A protein surface that mixes charged and apolar side chains poses a double problem for a binder. Its apolar patches must be covered closely, while any polar group stripped of water needs a new hydrogen-bond partner. Here that surface belongs to a WGR domain-containing protein from Candidatus Accumulibacter, and the binder is a nanobody.

Target sequence: MRVRWETSTRYYEVRLMRDLLQDWVLVVSRGGKTSRLGALRTLFVSSEEEGMKMIEALEKVRTRRGYVRVPV

Starting nanobody: QVQLQESGGGLVQPGGSLRLSCAASGSSISGYQLGWYRQAPGKQRELVAAINSGGNAFYADSVKGRFTISRDNAKNTVYLQMNSLKPEDTAVYYCTAFYGLTLPQYWGQGTQVTVSS

This is the structural model for those sequences.
């Protein structure tokens, strides 16, 4: 599961996946679209369902902050 | 499940204006992100404009300042106001919708816009 949101200048992207140990993780990548200094963060989640709930919460915040979803 | 139908395409001279409409049925567009893509012959489909559920808009660089996306949730409709049209804007324009994480992106049938002398 991969979801990306953008403004005209910034991006915010999440991937929900299993790691090499079969744990569910949420990988967050964010920054300025023209910058090479974006941030990468990995969060462990207890299940795919909990990861999906976290992405839904992120979508609400991104929407409130003026992001639009873009196809990946 | 939502169905989308575009209207308002046509032939227009360079510098002219058109307003595209996209009527949604089957579901309220409240909570949806809506958008417009276009595809010119021989080219890939590209995002033109999108408007999120909170009313914030995104524009491709090629249309900024010329195009305005808007939504009317009460009328279940999204619009694209296209001003200062150029021959490069000639394409089939598609209305689209996103809802939630698991539902597919919904697409209209497309409406032709032709900008020519």
């Amino acid at each position: 599961m991969r979801v990306r949101w953008e403004t005209s200048t910034r991006y915010y992207e999440v991937r929900l996946m299993r790691d090499l140990l079969q744990d569910w993780v949420l990988v967050v990548s964010r920054g300025g679209k023209t910058s090479r200094l974006g941030a990468l963060r990995t969060l462990f989640v207890s299940s795919e369902e909990e990861g999906m709930k976290m992405i839904e919460a992120l979508e609400k915040v991104r929407t409130r902050r003026g992001y639009v979803r873009v196809p990946v | 499940q939502v169905q989308l139908q575009e209207s308002g395409g046509g032939l227009v001279q360079p510098g002219g204006s058109l307003r595209l409409s996209c009527a949604a049925s089957g579901s309220s567009i409240s909570g949806y992100q809506l958008g417009w893509y276009r595809q010119a012959p021989g080219k890939q489909r590209e995002l033109v404009a999108a408007i999120n559920s909170g009313g914030n808009a995104f524009y491709a660089d090629s249309v900024k300042g010329r195009f305005t996306i808007s939504r009317d949730n009460a009328k279940n409709t999204v619009y694209l106001q296209m001003n200062s049209l150029k021959p490069e804007d000639t394409a089939v324009y598609y209305c689209t919708a996103f809802y939630g994480l698991t539902l597919p992106q919904y697409w209209g049938q497309g409406t032709q816009v032709t900008v020519s002398s």

All structures and effects on binding described here are computed, not measured. Residues are numbered sequentially along each chain, without an antibody numbering scheme. Each variant is compared with its parent, the best design up to that point. The first parent is the starting nanobody, which has no reliably modelled position on the target.

## Variant 1: L101N

Following L101N, in the binder's CDR3 loop, the complex is predicted to be less stable. The mutation exchanges an apolar side chain for a polar amide of similar size. Lost hydrophobic surface could be the cause, but neither design docks convincingly, so no particular contact can be blamed. The parent is kept.

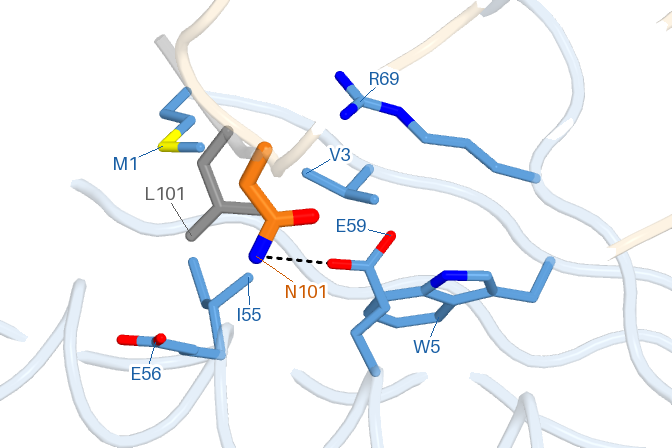
L101N near target M1, V3, I55 and E56, with the old side chain gray, the new one orange and target residues blue. Dashes in these pictures mark polar contacts in a single prediction; the text counts only contacts that most of the models share.

## Variant 2: L101Y

The L101Y mutant looks, in the prediction, about equal to its parent. Tyrosine is larger than leucine and retains considerable apolar surface, which may be why it is tolerated better than asparagine. The binding pose remains uncertain, and the mutation is not adopted.

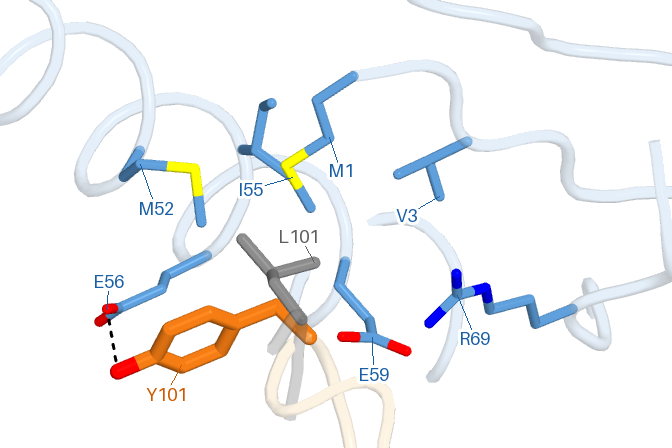
L101Y among target M1, V3, M52, I55 and E56.

## Variant 3: G100S

Incorporating G100S is expected to reduce affinity. Serine adds a small polar side chain to CDR3 and narrows the range of backbone angles available there. With no dependable pose before or after, there are no contacts to explain the result. Glycine stays.

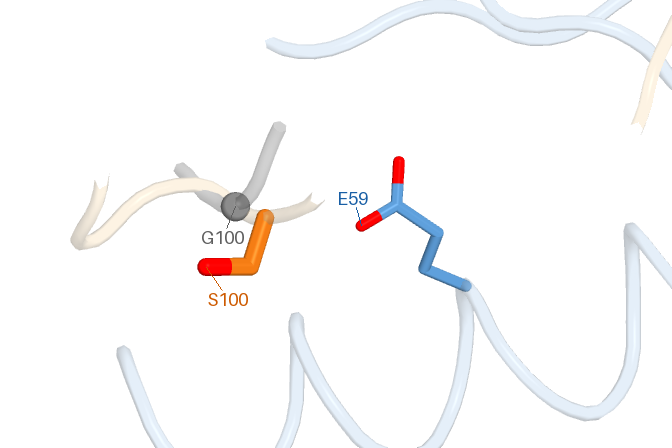
G100S beside target E59.

## Variant 4: L103N

If L103N is introduced into CDR3, predicted binding improves greatly. A defined pose now emerges, yet N103 itself makes no consistent contact with the target. The effect is presumably indirect: the polar amide may suit a position away from the interface, or favor a loop shape that presents neighboring residues well.

This variant becomes the parent. Its CDR1 and CDR2 loops meet the target's C-terminal loop around G66 to R69, while L101 in CDR3 rests against target M1 and the helix residues M52, I55 and E56.

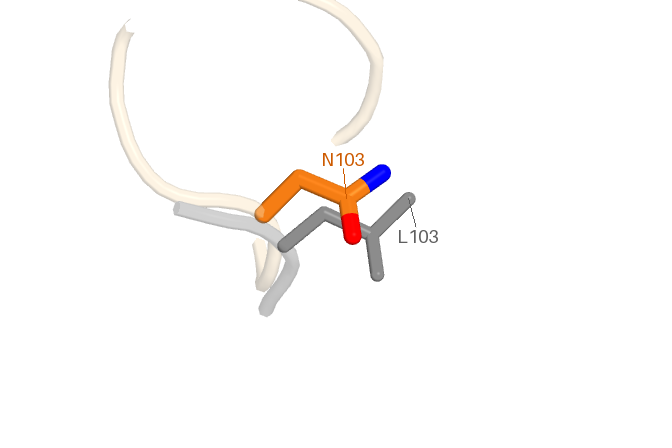
L103N, with no target residue near enough to be drawn.

## Variant 5: N56P

Following N56P, in CDR2, the modelled complex is far less stable. The parent's N56 lies against target G66, whereas the proline variant has no reliable pose. Proline removes a backbone NH and restricts the chain's geometry, a constraint that this parent seems to accommodate poorly. The variant is set aside.

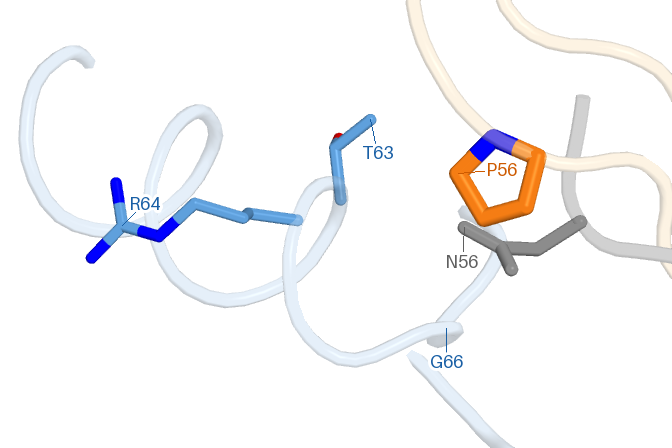
N56P near target T63, R64 and G66.

## Variant 6: N56Y and F58P

The N56Y, F58P double mutant looks like a large step backward in the prediction. In the parent, N56 touches target G66, and F58, also in CDR2, covers target T7, S8 and V68. The variant no longer docks with confidence. Proline removes the aromatic face and may disturb the binder's strand, while tyrosine adds bulk near G66, but their effects cannot be separated. Neither is kept.

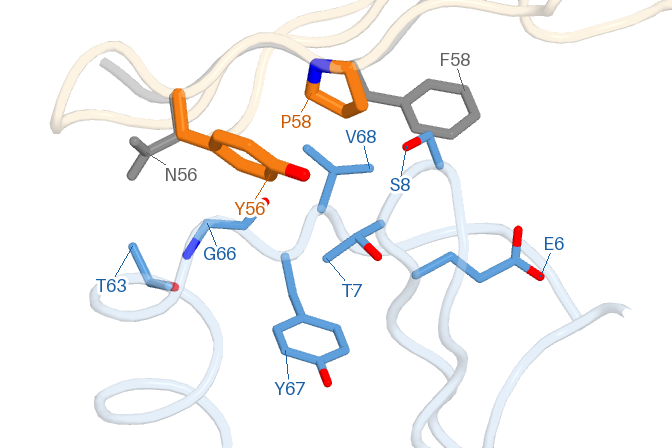
N56Y and F58P laid onto the parent's pose, near target T7, S8, G66 and V68.

## Variant 7: G100S with N103 present

Incorporating G100S into the current parent is predicted to reduce affinity sharply. Here the backbone of the binder's G100 forms a hydrogen bond to target R69, and with serine the whole pose becomes uncertain. Serine has the same backbone bonding groups, so the likelier difficulty is room for its side chain or a change in loop shape. The parent stands.

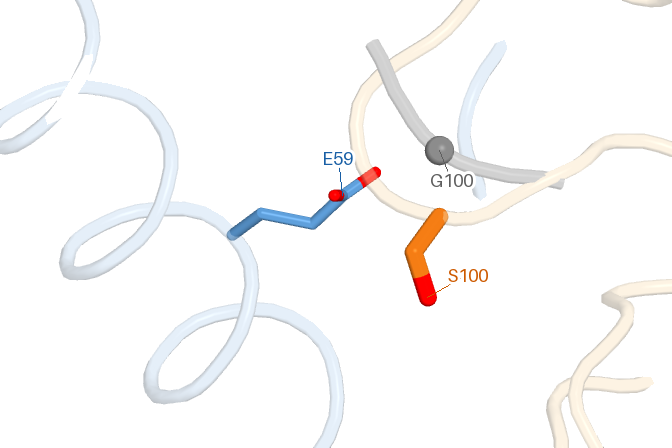
G100S laid onto the parent's pose, beside target E59.

## Variant 8: Q33D

If Q33D is introduced into CDR1, binding is expected to weaken greatly. The binder's Q33 lies along target V68 and R69 and hydrogen-bonds to the R69 backbone. The aspartate variant loses its defined pose. A negative charge might seem suited to a nearby arginine, but aspartate is shorter than glutamine and lacks its hydrogen-bond donor, so it probably cannot reproduce the backbone contact. Q33 is retained.

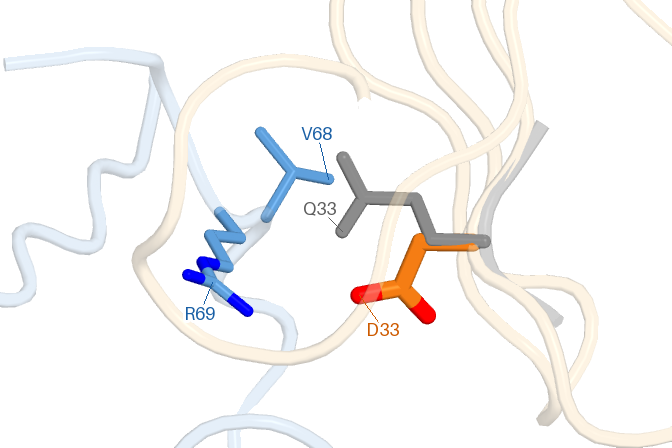
Q33D laid onto the parent's pose, against target V68 and R69.

## Variant 9: Q33S

Following Q33S, the computed complex is much less stable. Again, no trustworthy pose replaces the one in which glutamine meets target V68 and R69. Serine is neutral and can donate a hydrogen bond, so charge alone is unlikely to explain the losses at this position. Both replacements are short, which suggests that glutamine's reach matters. The parent is unchanged.

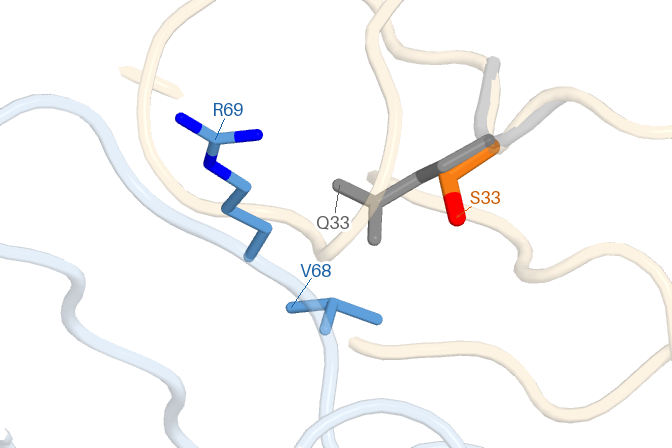
Q33S laid onto the parent's pose, against target V68 and R69.

## Variant 10: G100Q

The G100Q mutant looks far poorer than its parent in the model. The pose that supports the backbone hydrogen bond from G100 to target R69 gives way to an uncertain one. A long, flexible polar side chain thus does no evident good where a short one also hurts, pointing to a preference for no side chain at all. Glycine remains.

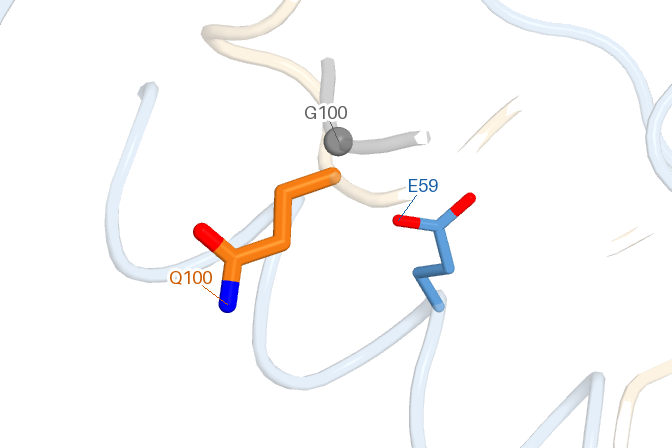
G100Q beside target E59.

## Variant 11: N52D

Incorporating N52D, in CDR2, is predicted to lower affinity steeply. The binder's N52 rests on target T63 and hydrogen-bonds to the backbone of T63 and Y67, but the aspartate variant has no settled pose. The side chains are nearly identical in shape, so the cause is probably chemical. An amide can donate hydrogen bonds to backbone carbonyls, whereas a carboxylate cannot and is costly to remove from water. N52 is kept.

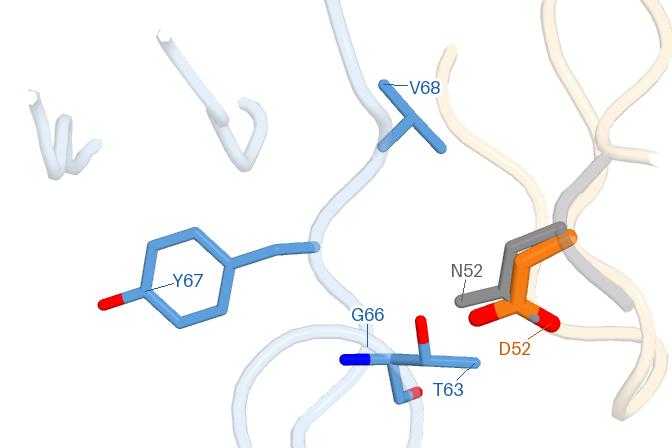
N52D laid onto the parent's pose, near target T63, G66, Y67 and V68.

## Variant 12: N56P and L101V

If N56P and L101V are introduced together, predicted binding improves. The binder's P56 sits against target G66, as asparagine does. V101 keeps leucine's contacts with target M1, I55 and E56, leaves M52, reaches E59 and gains a backbone hydrogen bond to E56. Elsewhere, the binder's framework residue L47 gains contact with target V70, while its F58 leaves S8 and its F98 leaves P71.

The shorter valine may let CDR3 settle closer to the helix. Since N56P alone is strongly unfavorable, its effect evidently depends on context, though L101V is not tested alone and the gain belongs to the pair. Both mutations pass into the new parent.

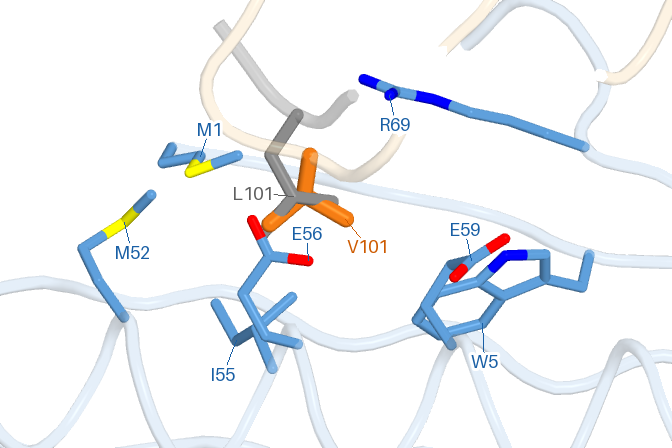
L101V among target M1, M52, I55, E56 and E59.

## Variant 13: G100S with P56 and V101 present

Following G100S in this parent, the complex is predicted to be far less stable. G100 still offers its backbone to target R69, and serine once more leaves the pose unresolved. Shortening the neighboring residue apparently creates no tolerance for a side chain here. The mutation is dropped.

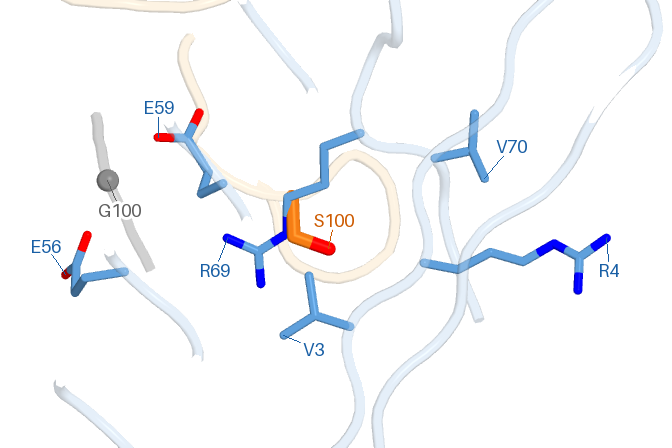
G100S laid onto the parent's pose, near target E56, E59 and R69.

## Variant 14: T102I

The T102I mutant looks like a major setback in the prediction. The backbone of T102, in CDR3, hydrogen-bonds to target E56. Isoleucine instead lies against target M52, and that bond disappears, as do the bond from the binder's V101 to E56 and the contact of its L47 with V70. The larger apolar side chain probably draws the loop out of position, gaining hydrophobic contact at the expense of the glutamate's partners. Threonine stays.

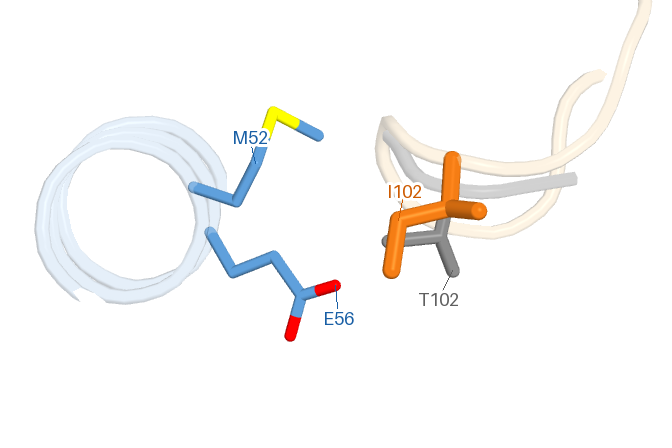
T102I beside target M52 and E56.

## Variant 15: G100R

Incorporating G100R is expected to reduce affinity greatly. The backbone hydrogen bond to target R69 is lost, and the arginine only grazes E59 and R69. The binder's V101 also switches its backbone bond from target E56 to E59. Although the acidic helix might seem to invite a positive charge, no salt bridge appears, and the loop seems to shift to accommodate the side chain. The parent is retained.

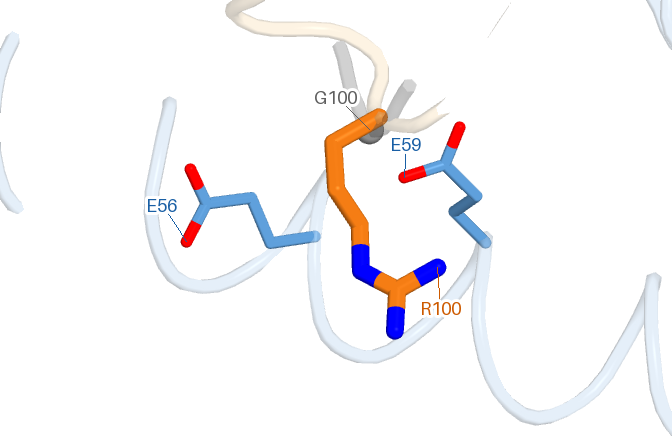
G100R near target E56 and E59.

## Variant 16: F58W

If F58W is introduced into CDR2, binding is predicted to improve. Phenylalanine here touches target V68. Tryptophan keeps that contact, extends to V70 and hydrogen-bonds to E6. The indole seems well matched to this boundary, offering a broad face to the valines and an NH to the glutamate.

The binder's V101 also gains contact with target V3 and a backbone bond to E59. In exchange, its Y37 leaves target P71, its A50 leaves V68, and its G100 loses the bond to R69, which therefore appears dispensable. This variant becomes the parent.

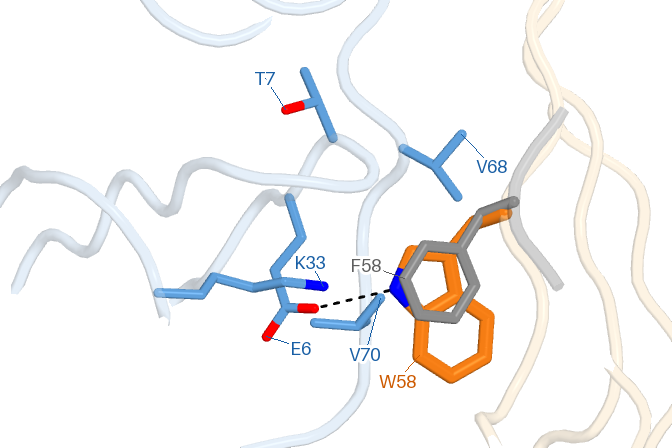
F58W among target E6, T7, V68 and V70.

## Variant 17: G100E and V101L

Following G100E and V101L together, the modelled complex is less stable. G100 only brushes target E59 and R69, and glutamate merely brushes E59, a like charge. L101 keeps valine's contacts with target M1, V3, I55 and E56 and its backbone bond to E59, and adds R69. However, the binder's T102 loses its hydrogen bond to E56, and its N52 no longer rests on T63. Glutamate is a plausible cause, given the other substitutions at position 100, but neither mutation is isolated. Neither is adopted.

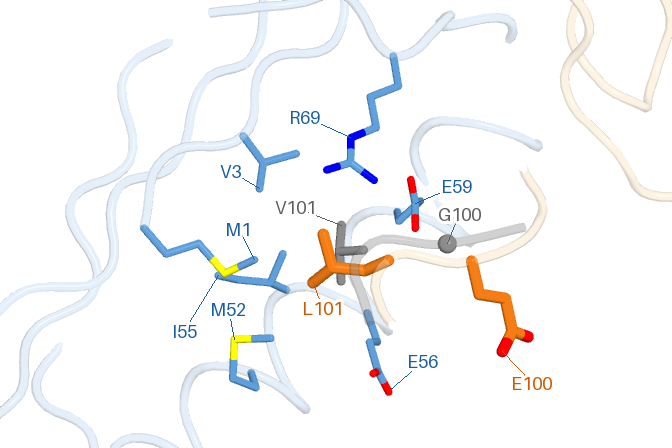
G100E and V101L near target M1, V3, I55, E56, E59 and R69.

## The resulting design

The best design is variant 16, which carries N56P, F58W, V101 in place of L101, and L103N. It has a confidently modelled interface and is predicted to bind far better than the starting nanobody.

Final nanobody: QVQLQESGGGLVQPGGSLRLSCAASGSSISGYQLGWYRQAPGKQRELVAAINSGGPAWYADSVKGRFTISRDNAKNTVYLQMNSLKPEDTAVYYCTAFYGVTNPQYWGQGTQVTVSS

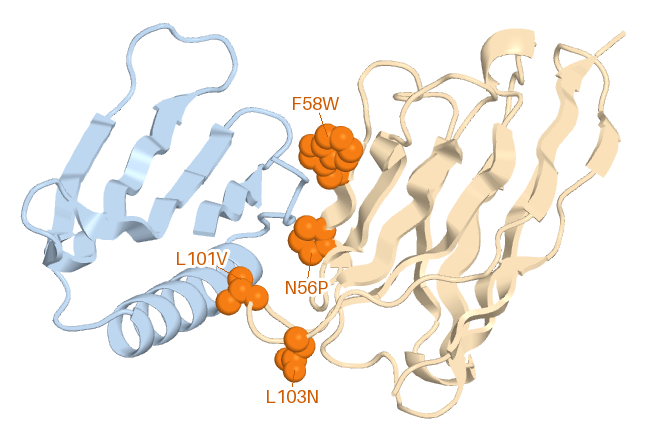
The final complex, with the target pale blue, the binder pale orange and the side chains that differ from the start as orange spheres.

## What the target asks of a binder

Along the target's C-terminal loop and the adjoining helix end, the predictions favor neutral amides that reach the backbone: binder Q33 for target R69, and binder N52 for T63 and Y67. Around them, the binder's P56 covers target G66, its F98 lies on R69, and its L47 meets V70 and P71. Position 58 is best served by tryptophan, which spans the target's valines and bonds to E6.

At the helix, the predictions favor a compact apolar residue such as binder V101 against target M1, V3 and I55, with its backbone bonded to E59 and with T102 as a polar partner for E56. Position 100 prefers glycine, and position 103 prefers asparagine to leucine despite having no steady contact.

The changes they disfavor are a side chain at 100, a short residue at 33, an acid at 52 and apolar bulk at 102. Proline at 56 is favored only in the company of valine at 101, so the two are best carried together.